# Fitting an antibody to the loops and helices of a CoA-binding protein

A surface that mixes charged and nonpolar groups poses an awkward problem for a binder. Covering the nonpolar parts releases ordered water, but it can also strip water from neighbouring charges, which then need new partners. The site considered here, on a CoA-binding protein from Actinomycetota, was of this kind, with lysines and aspartates lying among prolines, valines and a methionine.

The target sequence, possibly one domain of the protein, was: MESLKDKNKTIALVGASNDPTKYGNKILLNLKSKGFNVVPINNKEEEIDGSPSYRSVTDIKDCPSIINFVVPPNIGIEITKDLVEKGYDNFWYQPGAESEEISNYLKEQGKNYIDDQCIMVVAK

The starting binder, an antibody Fv, was: VH: QVQLVQSGAEVKKPGASVKVSCKASGYDFTLYDINWVRQATGQGLEWMGWMDPLSGKTGYAQKFQGRVTMTRNTSISTAYMELSSLRSEDTAVYYCARLSLQLPGETSAGLDVWGQGTTVTVSS VL: QSVLTQPPSVSAAPGQKVTISCSGSSSLLGRNDVYWYQQLPGTAPKLLIYSNNKRPSGIPDRFSGSKSGTSATLGITGLQTGDEADYYCGTSEYSGTYYEVFGGGTKLTVL

The two are predicted to dock like this:
């Protein structure tokens, strides 16, 4: 919540997409239209909506204040474990991206996470 | 209540234009694409095109290229479809419909909310 | 043009079961989820089944859906006279350009 107050902070969007029917596209466009610094994470595209896309959160120069997930939970759990092992924090799972496996893991690791809110609704 | 409410029936002469409105309520109008679909009497559903209310981007079925314009006014949560150079074959019920968000793990989206329809009759 | 094929009509007696088929190409139904719409006489279409086999809130469980390969099926059990309607399958496709595809529709008559 508090990290959404500073629009200069980086939001990493894991599962961003050029496909206009996908949630990852809607989230990217919505947050950009509100002035947020959103970095798309996608392992198949070099550019998404005019922004450079990165294959992993670990490739971003700035440490993201929010890591927002819009991928299936079976993919998201593996990315989450890798990022936790590398010291990342502040995880946010969109509707359809969350699971008990992910939340239990993050609780065990003492990480901050949101899995019951849509960032497009909360972000102003 | 998520709802799409369309403007009333229209009677037009060949060569004229018609503009149908579609007012959304009960949800954030900019989060979901609006599609337009028409249906002639006793016929099936014919897709006309889509419009993203956030960006204003559109895509039209080839059959309607050059004759259709889809727009919106986000301040009143209203989508518009204008069809020009009307012919008797354009006599149909015109529907607006909201495209669902394609959540993680889904491979397509569908039209989850429909307007009540607007009858357009083209006769000399 | 991509096409979804449905039988033009089906019929059954009240209380019976009916299925409605929808077939398409491997590039269309082989890759994309199918949706089903119900259009009661004189009304707008309504979403009946989404993502192959899921029901929106308010749709009774006697409506079911499945997809296997390039074929999808809508199942209706315990038929009621109020089920008389046109039924459409549909899907969306994105391959650089987004579009929707509908089947030709199936008229269900309950005798």

All structures and outcomes were computed, and none was measured by experiment. Binder residues carry the prefix H: for the heavy chain or L: for the light chain, and target residues carry none. Numbering runs sequentially along each chain and follows no antibody scheme. Each trial was built on, and compared with, the best design so far, called the incumbent.

## The light chain at the N18–K22 loop

Trial 1 made the change L:Y94W in CDR-L3, where the tyrosine rested against D19 and P20 of a target loop. The predicted verdict was strongly destabilizing for binding. The variant could not be placed on the target with confidence, so there were no reliable contacts to read. The larger indole may have been too bulky for this spot, and the starting design remained the incumbent.

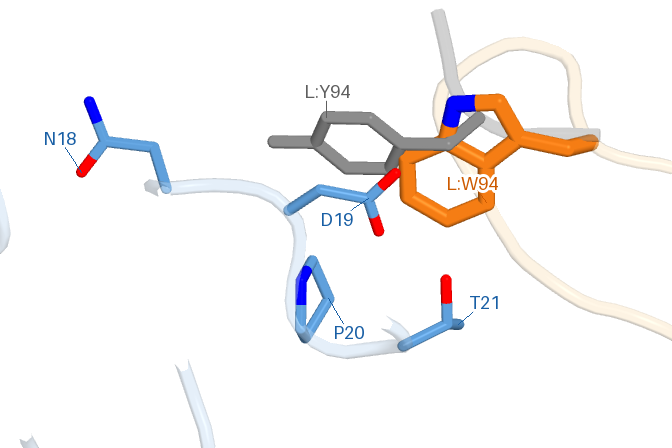
The L:Y94W change beside N18, D19, P20 and T21, with the old side chain in gray, the new one in orange and target residues in blue. These views use one predicted model apiece and draw its polar contacts as dashes; the discussion ignores those that don't recur across predictions.

## CDR-H1 and CDR-H3 around the Y23 helix

Trial 2 combined H:L31H with H:Q102A. In CDR-H1, the leucine lay against M120. In CDR-H3, the glutamine hydrogen-bonded to T21, leaned on K22 and paired its backbone with that of Y23. The prediction was that these changes may render the binder more potent than the incumbent, and both were carried forward.

H:H31 kept the M120 contact and added a hydrogen bond to N30. H:A102 still touched K22 and now made backbone hydrogen bonds to both T21 and Y23, while L:Y94 gained contact with N18. The imidazole offered a polar group that leucine lacked, and alanine may have let the backbones settle together, but neither change could be credited alone.

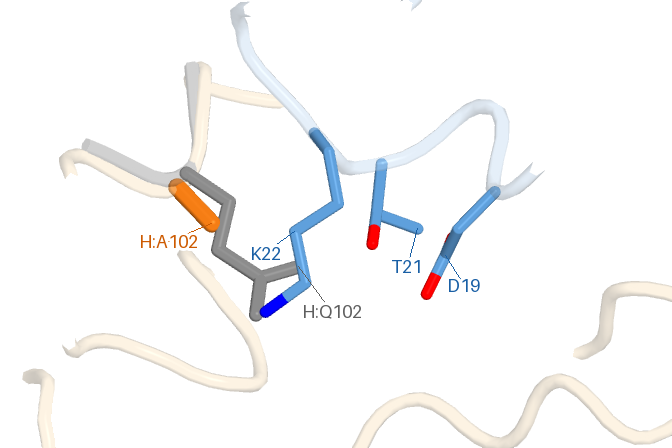
The H:Q102A change with target residues D19, T21 and K22.

Trial 3 paired H:L99Y with H:L103W, replacing CDR-H3 leucines that touched T21 and Y23, respectively. Introducing them sharply decreased the predicted affinity, and they were dropped. No dependable model of the complex emerged. Larger, stiffer rings may have crowded the loop, although either change could have been responsible.

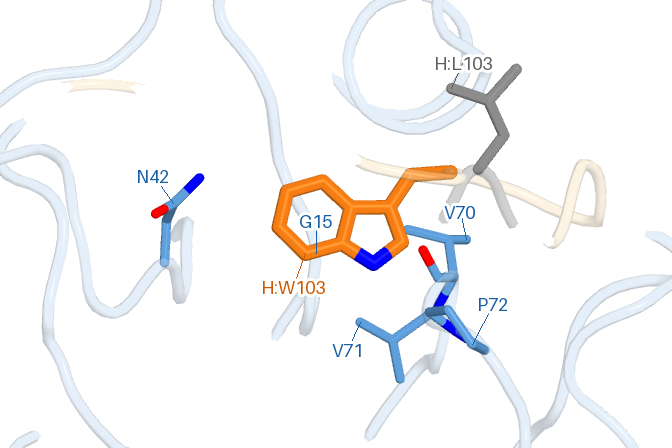
The H:L103W change near G15, N42, V70, V71 and P72, with the old binder superimposed on the new pose.

Trial 4 tried H:D33E in CDR-H1, where the aspartate formed a salt bridge with K26. The computed binding call was a large loss. The glutamate kept the salt bridge and also packed against K26, while H:L54 in CDR-H2 lost contact with the target's S33. These contacts did not explain so large a drop, but the case showed that preserving a charge pair need not make a change safe.

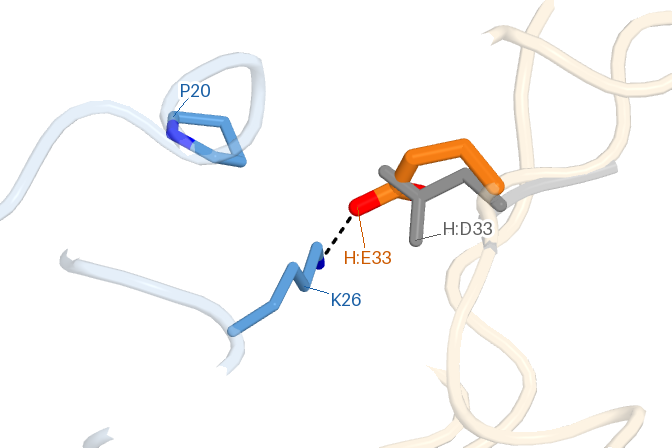
The H:D33E change with target residues P20 and K26.

## The tip of CDR-H3 beside P72

Trial 5 made the change H:G105I at a glycine that only grazed P72. It was predicted to be strongly destabilizing for binding, and the incumbent stood. The placement of this variant was uncertain. Glycine fits tight spaces and adopts backbone angles that are difficult for a β-branched residue, and either property might have mattered.

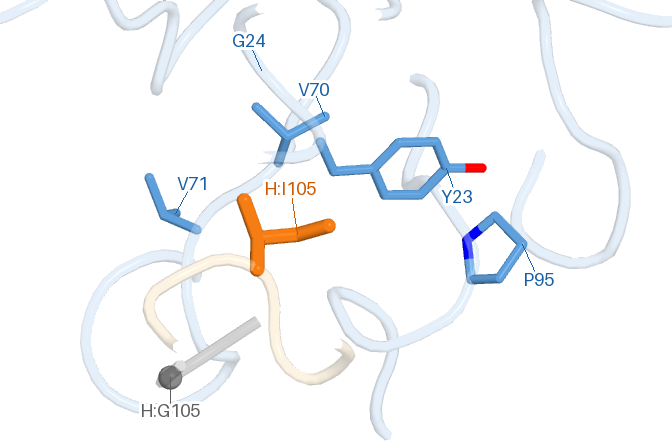
The H:G105I change near Y23, G24, V70, V71 and P95, with the old binder overlaid on the new pose.

Trial 6 tested H:G105L at the same glycine beside P72. By the calculation, this change may render the binder far less potent than the incumbent. Again there was no trustworthy pose. Since moving the branch farther from the backbone did not help, the likelier problem was bulk or the loss of glycine's flexibility.

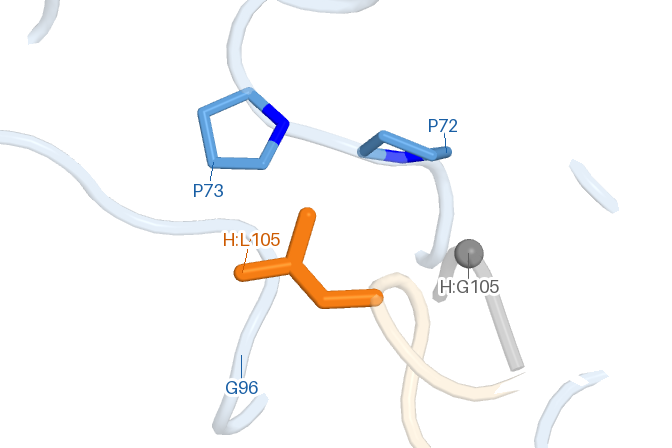
The H:G105L change with target residues P72, P73 and G96.

## CDR-L3 and CDR-H1, from P20 to M120

Trial 7 made the change L:Y94S, removing a ring that by then lay across N18, D19 and P20. Introducing serine decreased the predicted affinity, so tyrosine stayed. L:S94 formed a hydrogen bond to D19 but gave up the packing. A hydrogen bond in competition with water probably could not repay the loss of a broad ring surface.

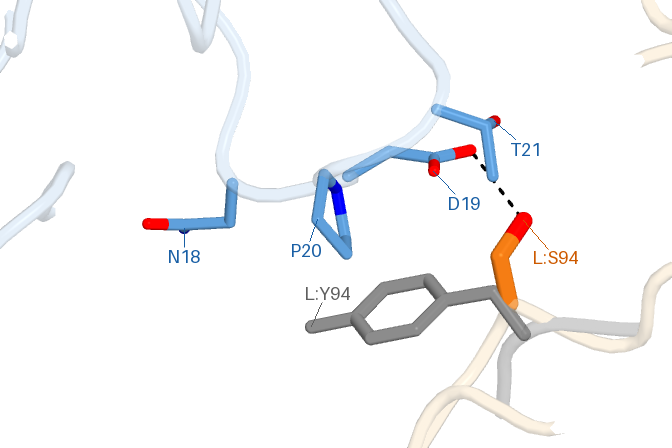
The L:Y94S change with target residues N18, D19, P20 and T21.

Trial 8 combined H:H31A with L:Y94S. The histidine had bonded to N30 and touched M120, while the tyrosine had covered N18 through P20. The predicted binding call was a large loss, and neither change was kept. The complex could not be modelled reliably. Because serine alone had cost less, the comparison suggested that the side chain of H:H31 was contributing to the interface.

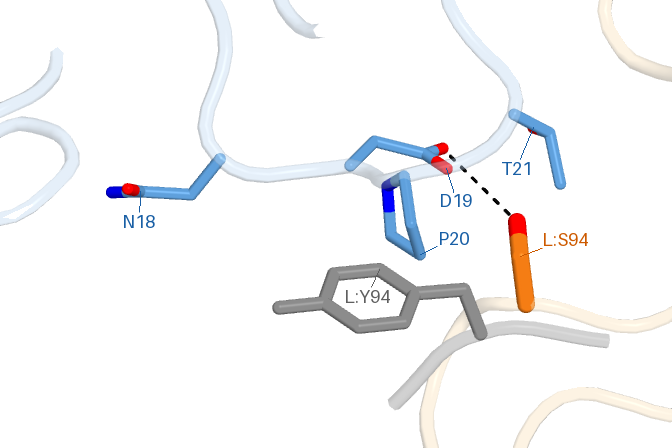
The L:Y94S change of trial 8, shown against N18, D19, P20 and T21.

Trial 9 tested H:D33L, replacing the aspartate that paired with K26. The computed verdict was stabilizing for binding, and this variant became the incumbent. The leucine packed against P20 and T21, and H:W50 also came into contact with P20. The aspartate's salt bridge was gone, as were the contacts of H:L54 with S33 and L:Y94 with N18.

Taken with the glutamate result, this suggested that the position was better suited to nonpolar packing on the loop than to pairing with lysine. A salt bridge has to repay the cost of partly dehydrating both charges, so its net value can be small.

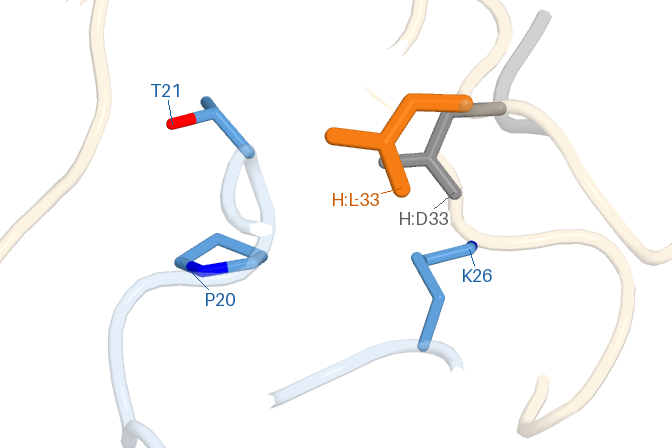
The H:D33L change with target residues P20, T21 and K26.

Trial 10 joined L:Y94H with L:Y98M in CDR-L3. L:Y94 touched D19 and P20, and L:Y98 touched P20 and T21. The modelling indicated that the pair may render the binder less potent, and both tyrosines were retained. The histidine hydrogen-bonded to D19 and touched T21, while the methionine touched only T21. Neither covered P20, which offered a plausible reason, since aromatic rings stack well on proline. The separate effects of the changes remained unresolved.

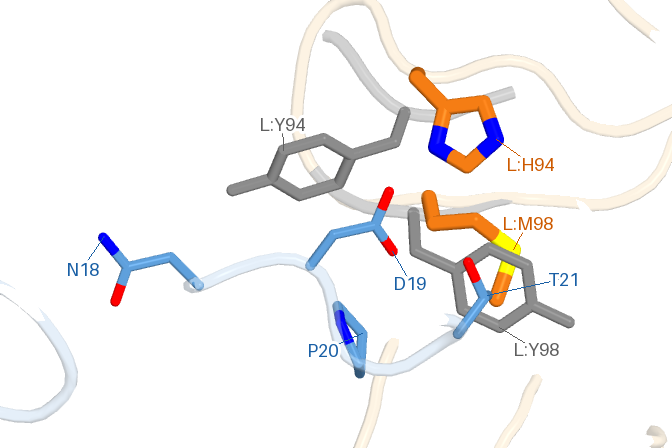
The L:Y94H and L:Y98M changes with target residues N18, D19, P20 and T21.

Trial 11 made the change H:H31W. In the incumbent of that stage, the histidine touched M120 but no longer showed its bond to N30. Introducing tryptophan increased the predicted affinity, and it was carried forward. The indole spread across C118, M120 and V121, probably burying more of this nonpolar patch than the smaller imidazole could.

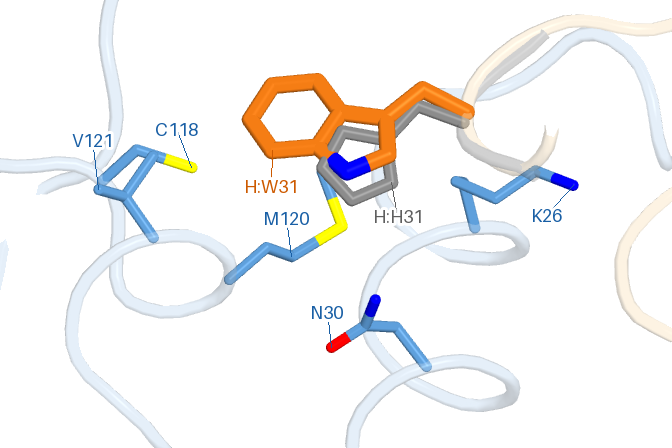
The H:H31W change with target residues K26, N30, C118, M120 and V121.

## The contacts at T21 and D49

Trial 12 tried H:L99K at the CDR-H3 leucine resting on T21. The computed binding call was essentially no change, and the incumbent stayed. Lysine only brushed T21, but H:L101 gained contact with that residue. H:W31 lost C118, and H:E106 lost a backbone hydrogen bond to K22. The new packing may have offset these losses, although the contacts alone did not settle that.

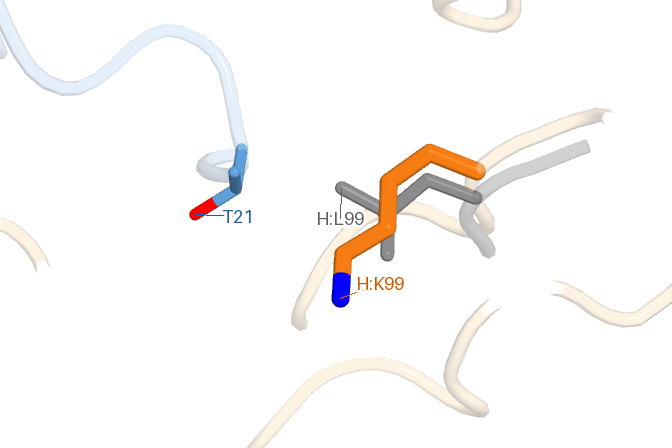
The H:L99K change beside target residue T21.

Trial 13 combined H:K57Y with L:Y94H. The CDR-H2 lysine formed a salt bridge with D49, and the light-chain tyrosine lay against D19 and P20. The predicted verdict was roughly neutral for binding, and the pair was not adopted.

H:Y57 hydrogen-bonded to D49, while L:H94 bonded to D19 and packed against D19 and T21. H:A102 lost its backbone bond to T21. Each new residue may have been an adequate substitute, or a gain at one site may have hidden a loss at the other.

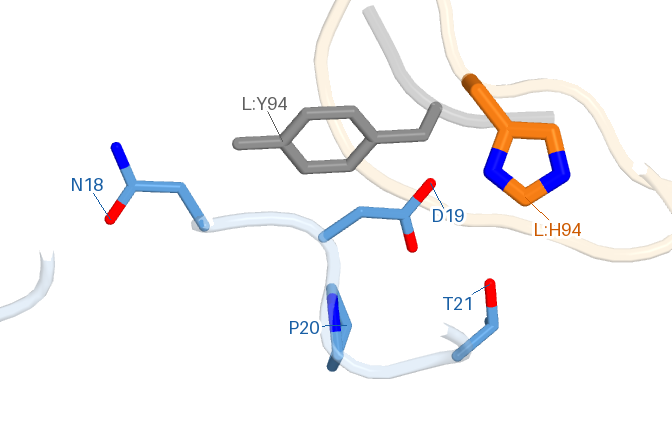
The L:Y94H change with target residues N18, D19, P20 and T21.

## CDR-H3 between the V70 and G96 loops

Trial 14 made the change H:P104Y at a proline nestled among V70, V71, P72, G96 and A97. The prediction was that tyrosine may render the binder less potent than the incumbent, so proline stayed. The tyrosine retained contact only with G96. Proline's compact ring probably fitted between the target loops better, and its constrained backbone may also have helped to shape CDR-H3.

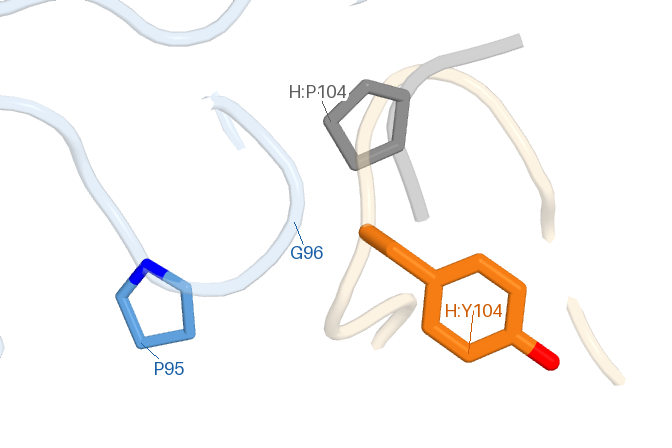
The H:P104Y change near P95 and G96, with the old binder superimposed on the new pose.

## The interface as a whole

The best design was the variant from trial 11, which differed from the start by H:L31W, H:D33L and H:Q102A. Its predicted binding ranked far above that of the start, and its interface was modelled with confidence.

Its sequence was: VH: QVQLVQSGAEVKKPGASVKVSCKASGYDFTWYLINWVRQATGQGLEWMGWMDPLSGKTGYAQKFQGRVTMTRNTSISTAYMELSSLRSEDTAVYYCARLSLALPGETSAGLDVWGQGTTVTVSS VL: QSVLTQPPSVSAAPGQKVTISCSGSSSLLGRNDVYWYQQLPGTAPKLLIYSNNKRPSGIPDRFSGSKSGTSATLGITGLQTGDEADYYCGTSEYSGTYYEVFGGGTKLTVL

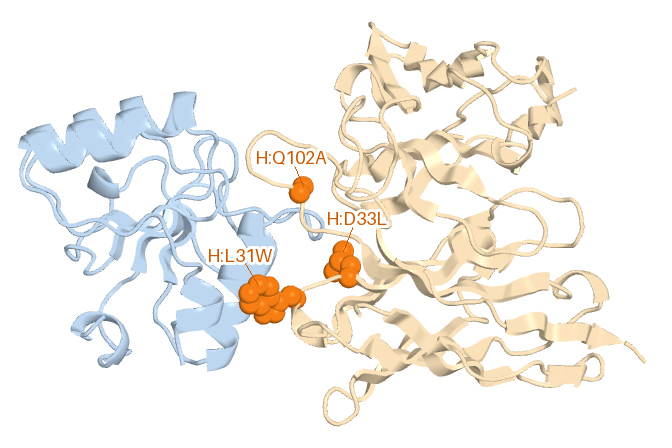
The whole final complex, with the target in pale blue, the binder in pale orange and the side chains that differ from the start as orange spheres.

The predictions favored nonpolar side chains sized to each part of the site. They preferred a broad aromatic, H:W31, over C118, M120 and V121, an aliphatic residue, H:L33, against P20 and T21, and the compact H:P104 between the V70 and G96 loops. Around P20, the best design kept the rings of L:Y94, L:Y98 and H:W50, while H:L101 and H:L54 covered the helix from Y23 to N30.

Polar contacts complemented this packing. The small H:A102 bonded to T21 through its backbone, H:D52 paired with K26, and H:K57 paired with D49. There appeared to be some latitude at H:L99, which accepted lysine, and at H:K57, which accepted tyrosine alongside L:Y94H.

The predictions argued against an acid in place of H:L33, bulky replacements for H:G105, tyrosine in place of H:P104, and enlarging H:L99 and H:L103 together. They also disfavored tryptophan or serine in place of L:Y94 and, less directly, alanine in place of H:W31. Overall, they favored covering the target's nonpolar patches closely while keeping the tip of CDR-H3 small.